Designing a minibinder for a DUF4440 domain-containing protein

How does a small helical protein take hold of a surface built from strands and loops? Our target, a DUF4440 domain-containing protein from Eubacteriales, presents a site where aromatic and aliphatic side chains mingle with charged groups and exposed backbone. A binder must cover the greasy parts while compensating the polar groups for the water it displaces. The structures and binding effects that follow, however plausible, are computed rather than measured.

The target sequence: MGEEAKISELYKDYWDYMIEKNIEGLRNLMSSDYCLYHMTGVKQSADEFIEGLKNGTFYYYSAEHDDIVVSVDGDVATMTGKSRVVAAVYGGGKRSWRLQGDFTLRKENENWKFTSSRASTY

The starting minibinder, 78 residues long: SPESKERAIKFLEEEAEEQAKKHGFSREEMQQLRNLLKRVENSPPEEQAKLLEERLESTSNPAVKELLDRFMIIKFFH

The predicted pose of the binder on its target:
């Protein structure tokens, strides 16, 4: 299995773990310095995101992946995932969202880890 | 944080103005959108998504629907 295919599977695992609320699984996909970026550049730490998942600020129900594009350059990679996600967030109703995630990754001890993400829509 | 909130609001207002120029939103539609943003920012965080969802359900203008979808993603997802 090529590096691109491995990274594509990690993106699918990322969504599966959010849906399952598998915190340990999520942490294992993340580098120690992982953080999330708003479209405006405002930063959210991995700890802040995970707290929102644990306390019910974010509820994820399903994800359907429309497109996954990966680019690998040695021990670093970028990818874009476009997924239709059913979620309820911040006290809102359950809705389908067209979410684009732009990720960076780094290979650490033969395992790829997500190092950053940036959310948008498609 | 207060800085994050202010930056997000500013971004949303600039996006709304650009969409209005692009799609020719009426003066009334622009005022309604500004009033909505003010209400949202004056509401508890746990009520904010519902306010935006209510407007999304009540509008028939596709450009306004697209803008509200973008607002919600920008505001609520990282």
């Amino acid at each position: 299995m090529g590096e691109e295919a491995k990274i594509s599977e990690l993106y699918k695992d990322y969504w599966d773990y959010m849906i399952e609320k598998n915190i340990e699984g999520l942490r294992n996909l993340m580098s120690s310095d992982y953080c999330l970026y708003h479209m405006t550049g405002v930063k959210q730490s991995a700890d802040e995101f995970i707290e929102g998942l644990k306390n019910g600020t974010f509820y994820y129900y399903s994800a359907e992946h429309d497109d996954i594009v990966v680019s690998v350059d040695g021990d670093v990679a970028t990818m874009t995932g476009k997924s239709r996600v059913v979620a309820a967030v911040y006290g809102g109703g359950k809705r389908s969202w067209r979410l684009q995630g732009d990720f960076t990754l780094r290979k650490e001890n033969e395992n790829w880890k997500f190092t950053s993400s940036r959310a948008s829509t498609y | 944080s207060p800085e994050s909130k202010e930056r997000a609001i500013k971004f949303l207002e600039e996006e709304a103005e650009e969409q209005a120029k692009k799609h020719g939103f009426s003066r009334e539609e622009m005022q309604q959108l500004r009033n909505l943003l003010k209400r949202v920012e004056n509401s508890p965080p746990e009520e904010q998504a519902k306010l935006l969802e209510e407007r999304l359900e009540s509008t028939s203008n596709p450009a306004v629907k697209e803008l509200l979808d973008r607002f919600m993603i920008i505001k609520f997802f990282h």

Each round mutates the working design, meaning the best binder so far, and is judged against it.

1. True or false: Ala8→Asn, in helix 1, would favor binding. False; predicted binding is essentially unaffected. Alanine only grazes the target's Thr40, and asparagine adds an equally faint touch on Val42. The longer, polar side chain seems to find no useful partner at this rim, so we keep the starting design.

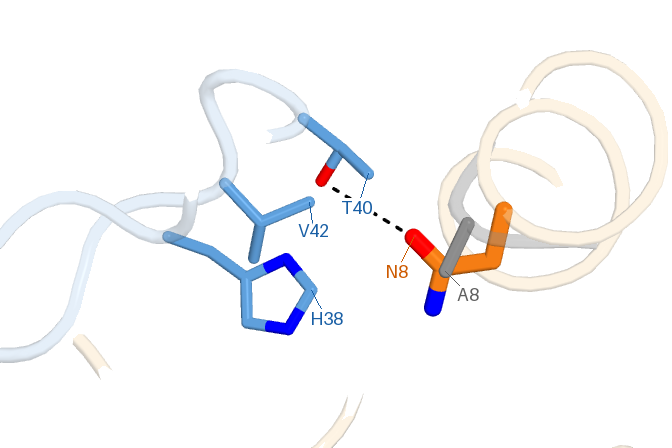
Ala8→Asn near the target's His38, Thr40 and Val42, with the old side chain in gray, the new one in orange and target residues in blue. The close-ups each come from a single predicted structure, whose polar contacts are dashed; the discussion ignores those that don't recur across predictions.

2. What is your verdict on Glu46→Asp, in helix 3: a help, a hindrance, or neither? Neither, really, in the prediction. Both acids just skim the target's Tyr90 and Gly91. The binder's His78 gains a hydrogen bond to the target's His38, but no advantage follows, and the mutation is left behind.

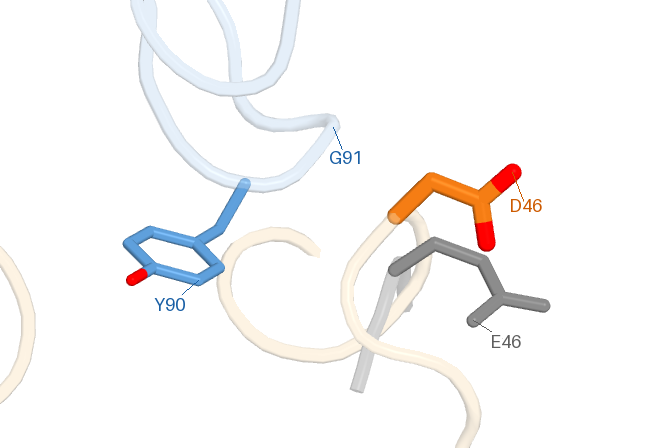
Glu46→Asp beside the target's Tyr90 and Gly91.

3. How does the Ser4→Asp variant compare with the working design in affinity? It is predicted to match it closely. Either residue rests against the target's Val42 from helix 1, and the added charge makes no new interaction. Serine stays.

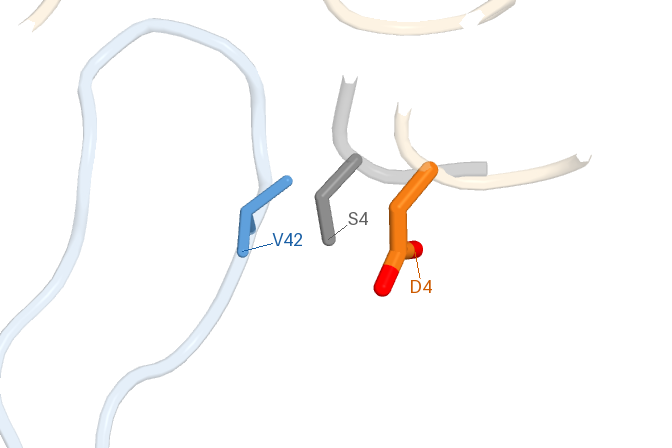
Ser4→Asp beside the target's Val42.

4. Does Glu46→Trp + Met72→Trp bind more tightly or more loosely? More loosely, the prediction says, so we discard it. Glu46 is marginal, whereas Met72, in helix 4, lies against the target's Trp97. A bulky indole might crowd that neighbor, but the variant cannot be placed reliably on the target, and neither mutation can be singled out.

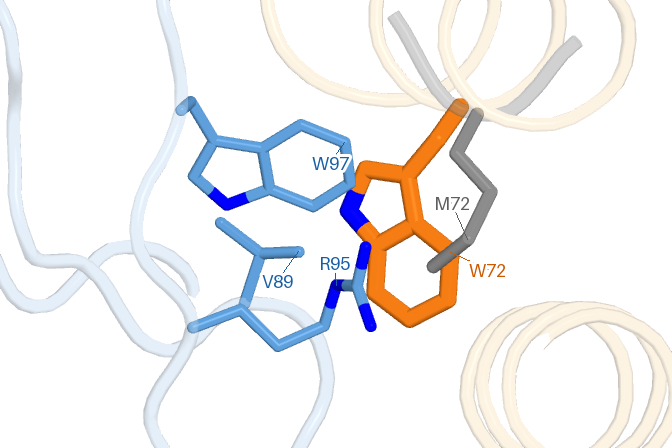
Met72→Trp with the target's Val89, Arg95 and Trp97.

5. True or false: Glu46→Arg + Glu53→Pro + Ile74→Phe + Phe77→Ile would favor binding. False; it is expected to disfavor binding, and we drop it. In the working design, Glu53 hydrogen-bonds to the backbone of the target's Gly93, Ile74 meets the target's His38 and Met39, and Phe77 covers its Val89, Trp97 and Leu99. The variant's contacts are uncertain. Proline may disturb helix 3, or the reshaped hydrophobic side chains may fit poorly.

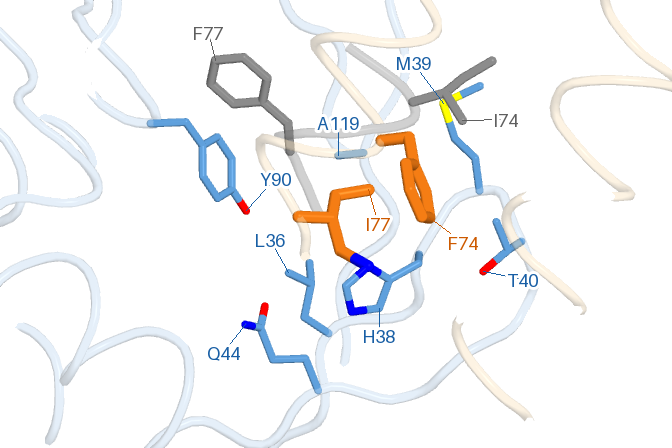
Phe77→Ile and Ile74→Phe amid target residues including Leu36, His38, Met39 and Tyr90.

6. Would you call Glu46→Lys + Glu57→Asp + Asp69→Lys + Arg70→Lys a help, a hindrance, or neither? A help to predicted binding, and it becomes the working design. The target's Arg95 changes salt-bridge partners, from Asp69 in binder helix 4 to Asp57 in helix 3. The new lysines make little or no contact, while His78 gains a hydrogen bond to the target's His38. The relocated charge pair may be better placed, though no single mutation can claim the gain.

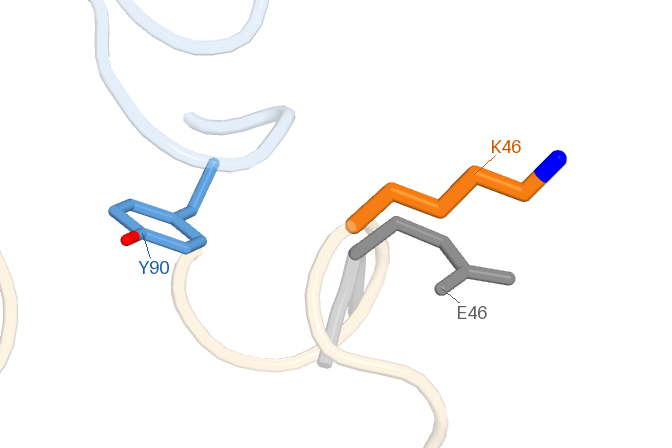
Glu46→Lys beside the target's Tyr90.

7. Where does Ile74→Ala stand against the working design in affinity? It is predicted to outperform it by a wide margin, and we carry it forward. Alanine, in helix 4, still contacts the target's Met39, and it recovers a backbone hydrogen bond to the target's His38 that the starting design had. The binder's Lys46, Leu56 and Lys69 also settle against the target's Tyr90, Arg95 and Trp97, respectively. Trimming a branched side chain probably lets the whole binder sit closer.

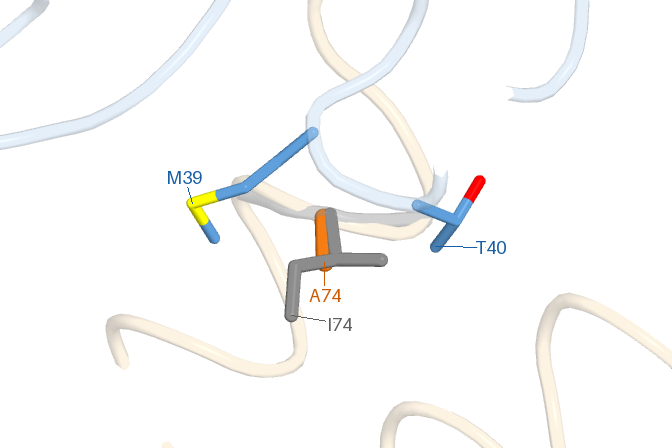
Ile74→Ala beside the target's Met39 and Thr40.

8. Can you tell me whether Ile73→Tyr + Ala74→Trp + Lys75→Ser + His78→Met binds more tightly or more loosely? Far more loosely, as modelled, and it is rejected. Beforehand, Ile73 nestles among the target's Met39, Trp97, Leu99 and Thr121, and His78 hydrogen-bonds to the target's His38 and Gln44. No trustworthy arrangement emerges afterward. Tryptophan plausibly overfills alanine's space, and methionine cannot reproduce histidine's hydrogen bonding, but these effects cannot be separated.

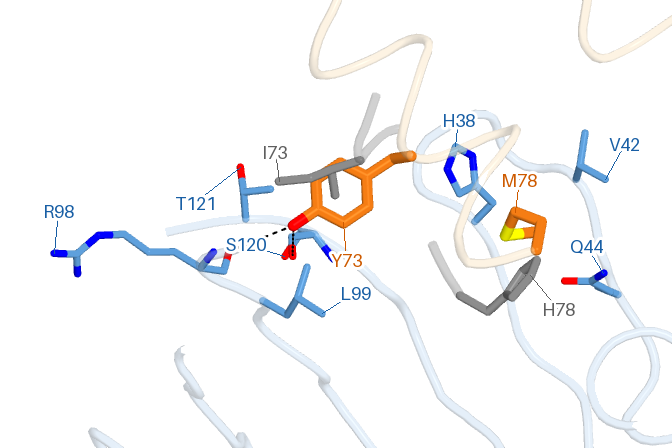
Ile73→Tyr and His78→Met amid target residues including His38, Gln44, Leu99 and Thr121.

9. True or false: Glu53→Leu + Leu56→Ile + Phe71→Met + Phe77→Leu would strengthen binding. False; computed binding weakens, so the working design stands. Leu53 reaches the target's Trp97 but gives up glutamate's salt bridge to Arg95 and hydrogen bond to Gly93. Ile56 draws back from that arginine, and position 71 remains outside the interface. In the binder's tail, Leu77 loses phenylalanine's contacts with the target's Tyr60 and Ala87 and its backbone hydrogen bond to His38. Poorer filling there may contribute.

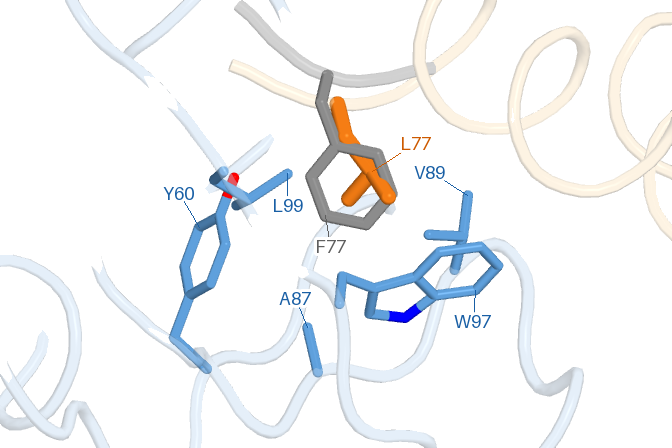
Phe77→Leu among the target's Tyr60, Ala87, Val89, Trp97 and Leu99.

10. Your verdict, please, on Ala8→Thr + Glu53→Thr: help, hindrance, or neither? A predicted help, and both mutations are kept. Thr8 merely brushes the target's Thr40 and Val42. Thr53 surrenders the salt bridge to the target's Arg95 and the hydrogen bond to its Gly93, while the binder's Lys46 and Lys69 loosen their contacts. These changes do not explain the gain, though they suggest that glutamate's polar bonds are dispensable.

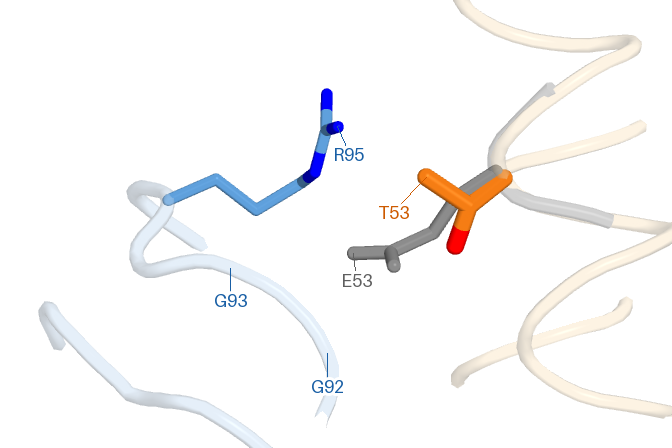
Glu53→Thr beside the target's Gly92, Gly93 and Arg95.

11. How does Arg7→Phe + Leu56→Ala + Asp57→Ser + Lys70→Arg measure up to the working design? Its predicted affinity falls far short, and we set it aside. Arg7 ordinarily hydrogen-bonds to the backbone of the target's Gly41, Lys70 leans on the target's Met39, and Leu56 and Asp57 hold its Arg95. The variant has no dependable placement, but removing both hydrophobic support and a countercharge from that target arginine is a plausible cost.

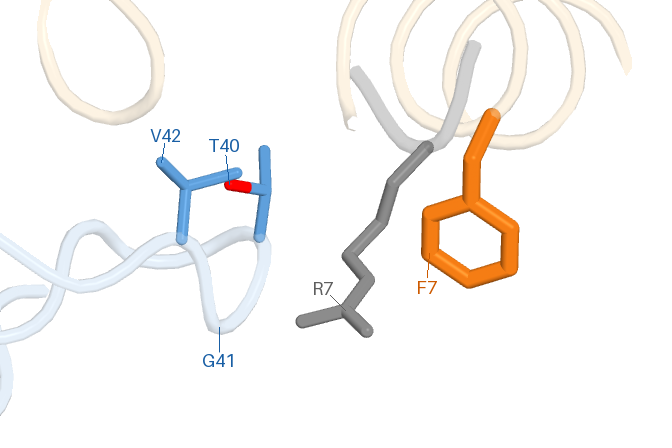
Arg7→Phe, laid onto the earlier design's pose, near the target's Thr40, Gly41 and Val42.

12. Is binding tighter or looser with Lys69→Glu? Looser, by prediction, so lysine remains. Either side chain only skirts the target's Trp97, but the binder's Glu66 loses its salt bridge to the target's Arg98, even as Ile73 gains contact with the target's Ser120. Another acid one helical turn from Glu66 may unsettle that pairing.

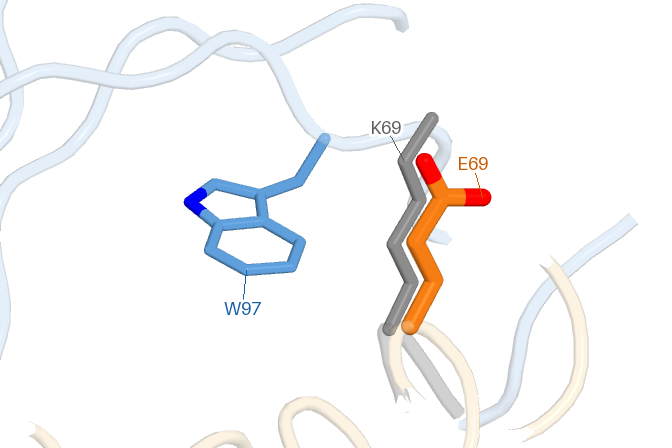
Lys69→Glu beside the target's Trp97.

13. True or false: Ser4→Asp + Arg7→Ala + Thr8→Ala + Arg55→Met would favor binding. False; it is predicted to disfavor binding strongly and is not retained. Binder positions 4 and 7 both slacken against the target's Val42, and the hydrogen bond to its Gly41 disappears. Position 8 stays marginal, position 55 makes no lasting contact, and Lys70 picks up the target's Thr121. Since Ser4→Asp alone is neutral in round 3, shortening Arg7 or weakening helix 1's hold collectively seems a likelier cause.

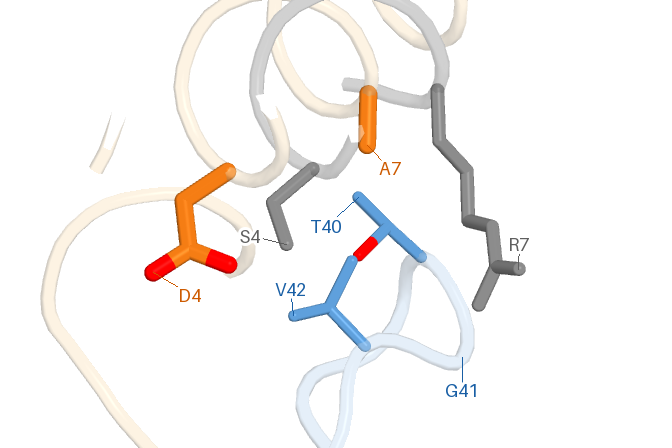
Arg7→Ala and Ser4→Asp near the target's Thr40, Gly41 and Val42.

14. Is Arg7→Ile a help, a hindrance, or neither? Neither, as computed, and arginine stays. Isoleucine forfeits the hydrogen bond to the target's Gly41 yet still presses against Val42. Covering that valine may therefore matter more than making the bond, which would fit the result with alanine.

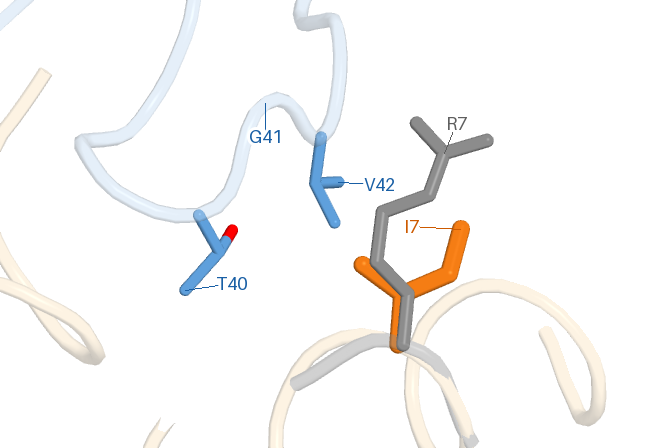
Arg7→Ile near the target's Thr40, Gly41 and Val42.

15. How would you rate Phe76→Leu against the working design? It falls far short in predicted affinity, so we keep phenylalanine. Both residues contact the target's Val89 and Tyr90 from helix 4, so the partners alone do not explain the loss. Perhaps a broad, flat ring covers this patch in a way that leucine cannot.

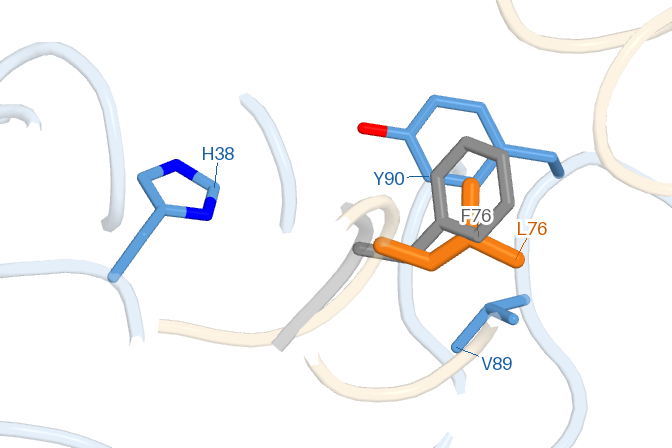
Phe76→Leu with the target's His38, Val89 and Tyr90.

16. Would Thr8→Gln + Lys46→Tyr + Lys70→Asp + Ala74→Leu hold the target more tightly or more loosely? Much more loosely, the prediction says, and we pass it over. Tyr46 gains firmer contact with the target's Tyr90, but Gln8 disengages and Asp70 leaves the target's Met39. Leu74 keeps alanine's contacts and extends to the target's Thr40, while the hydrogen bonds from Arg7 and Phe77 to the target's Gly41 and His38 vanish. Bulk at position 74 may wedge the surfaces apart, although this round does not isolate it.

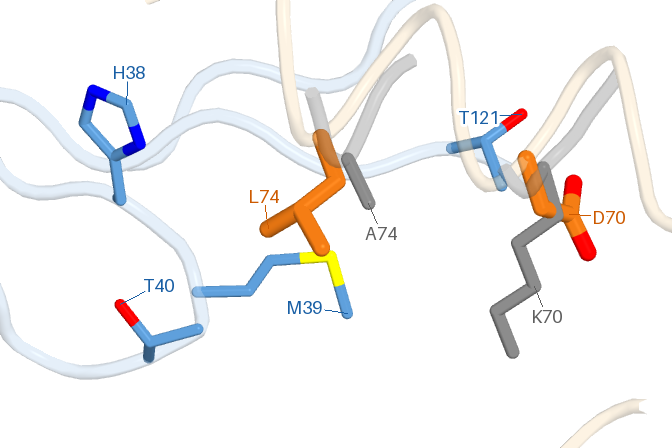
Ala74→Leu and Lys70→Asp with the target's His38, Met39, Thr40 and Thr121.

17. True or false: Arg7→Gln + Phe11→Trp + Lys46→Leu + Phe76→Trp would improve binding. False; modelled binding is weaker, and the working design is unchanged. Gln7 hydrogen-bonds to the target's backbone at Thr40 instead of Gly41, and Trp11 retains the target's Met39 and Thr40. Leu46 settles on the target's Tyr90, and Trp76 adds the target's Phe58 to its partners. The contacts offer no clear reason for the decline; touching more need not mean fitting better.

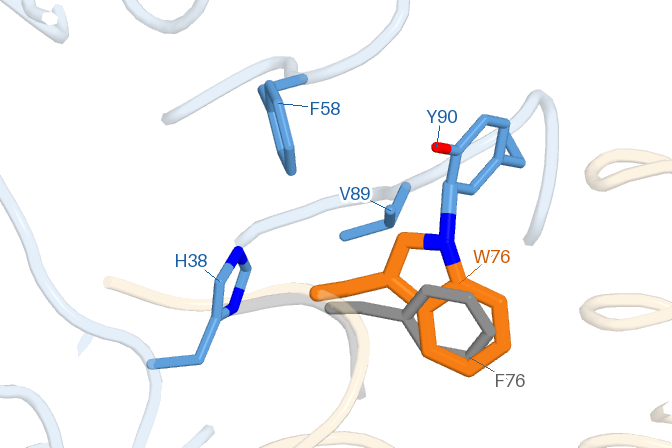
Phe76→Trp with the target's His38, Phe58, Val89 and Tyr90.

18. What do you make of Ala74→Ser: help, hindrance, or neither? A large hindrance to predicted binding, so alanine stays. Serine preserves the backbone hydrogen bond to the target's His38 and the contact with Met39. Yet the binder's Ser4, Arg7 and Ile73 lose their links to the target's Val42, Gly41 and Met39, respectively. A hydroxyl may be costly to bury beside methionine, shifting the surrounding interface.

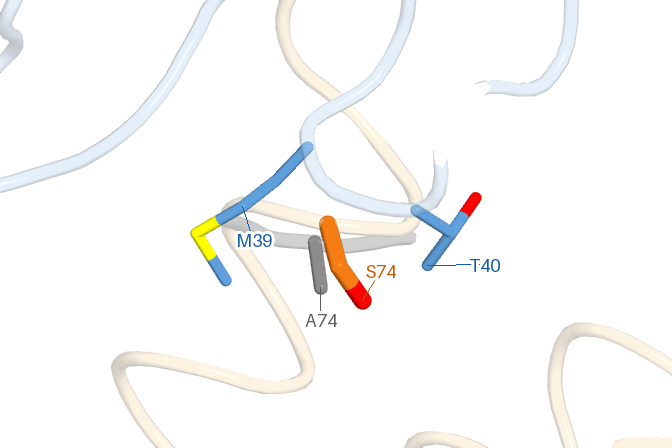
Ala74→Ser beside the target's Met39 and Thr40.

The best design overall comes from round 10 and is predicted to bind far better than the start, with a confidently modelled interface. It carries Ala8→Thr + Glu46→Lys + Glu53→Thr + Glu57→Asp + Asp69→Lys + Arg70→Lys + Ile74→Ala.

Its sequence: SPESKERTIKFLEEEAEEQAKKHGFSREEMQQLRNLLKRVENSPPKEQAKLLTERLDSTSNPAVKELLKKFMIAKFFH

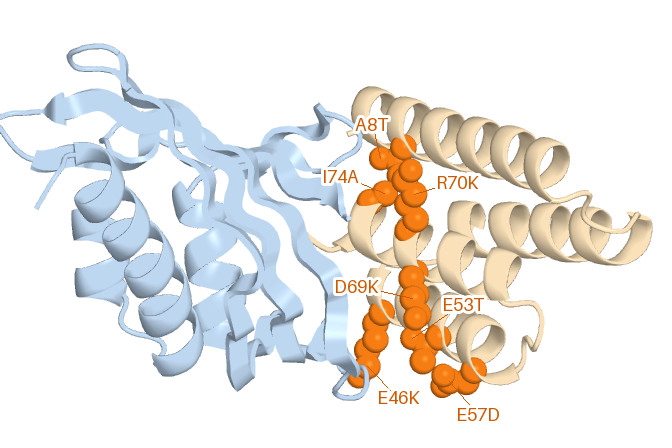
The whole final complex, with the target in pale blue, the binder in pale orange and side chains that differ from the start as orange spheres.

So what does this target want? The predictions favor an interface carried by the binder's helix 4 and tail. Position 74 does best small and nonpolar, with alanine beside the target's Met39 and its backbone bonded to the target's His38. Position 76 favors phenylalanine over the target's Val89 and Tyr90. The binder's Met72, Ile73 and Phe77 cover the hydrophobic surface around the target's Trp97 and Leu99, while His78 combines ring packing with a hydrogen bond to the target's Gln44. These four are changed only in combinations, so their individual requirements are less certain.

Around that core, the favored design sets Leu56 and Asp57 against the target's Arg95 and pairs Glu66 with the target's Arg98. In helix 1, Phe11 covers the target's Met39 and Thr40, and position 7 accepts arginine or isoleucine against the target's Val42. The predictions argue against bulk or a hydroxyl at binder position 74, leucine at 76 and glutamate at 69. Above all, they favor a close fit at the center, which extra contacts at the rim do not appear to replace.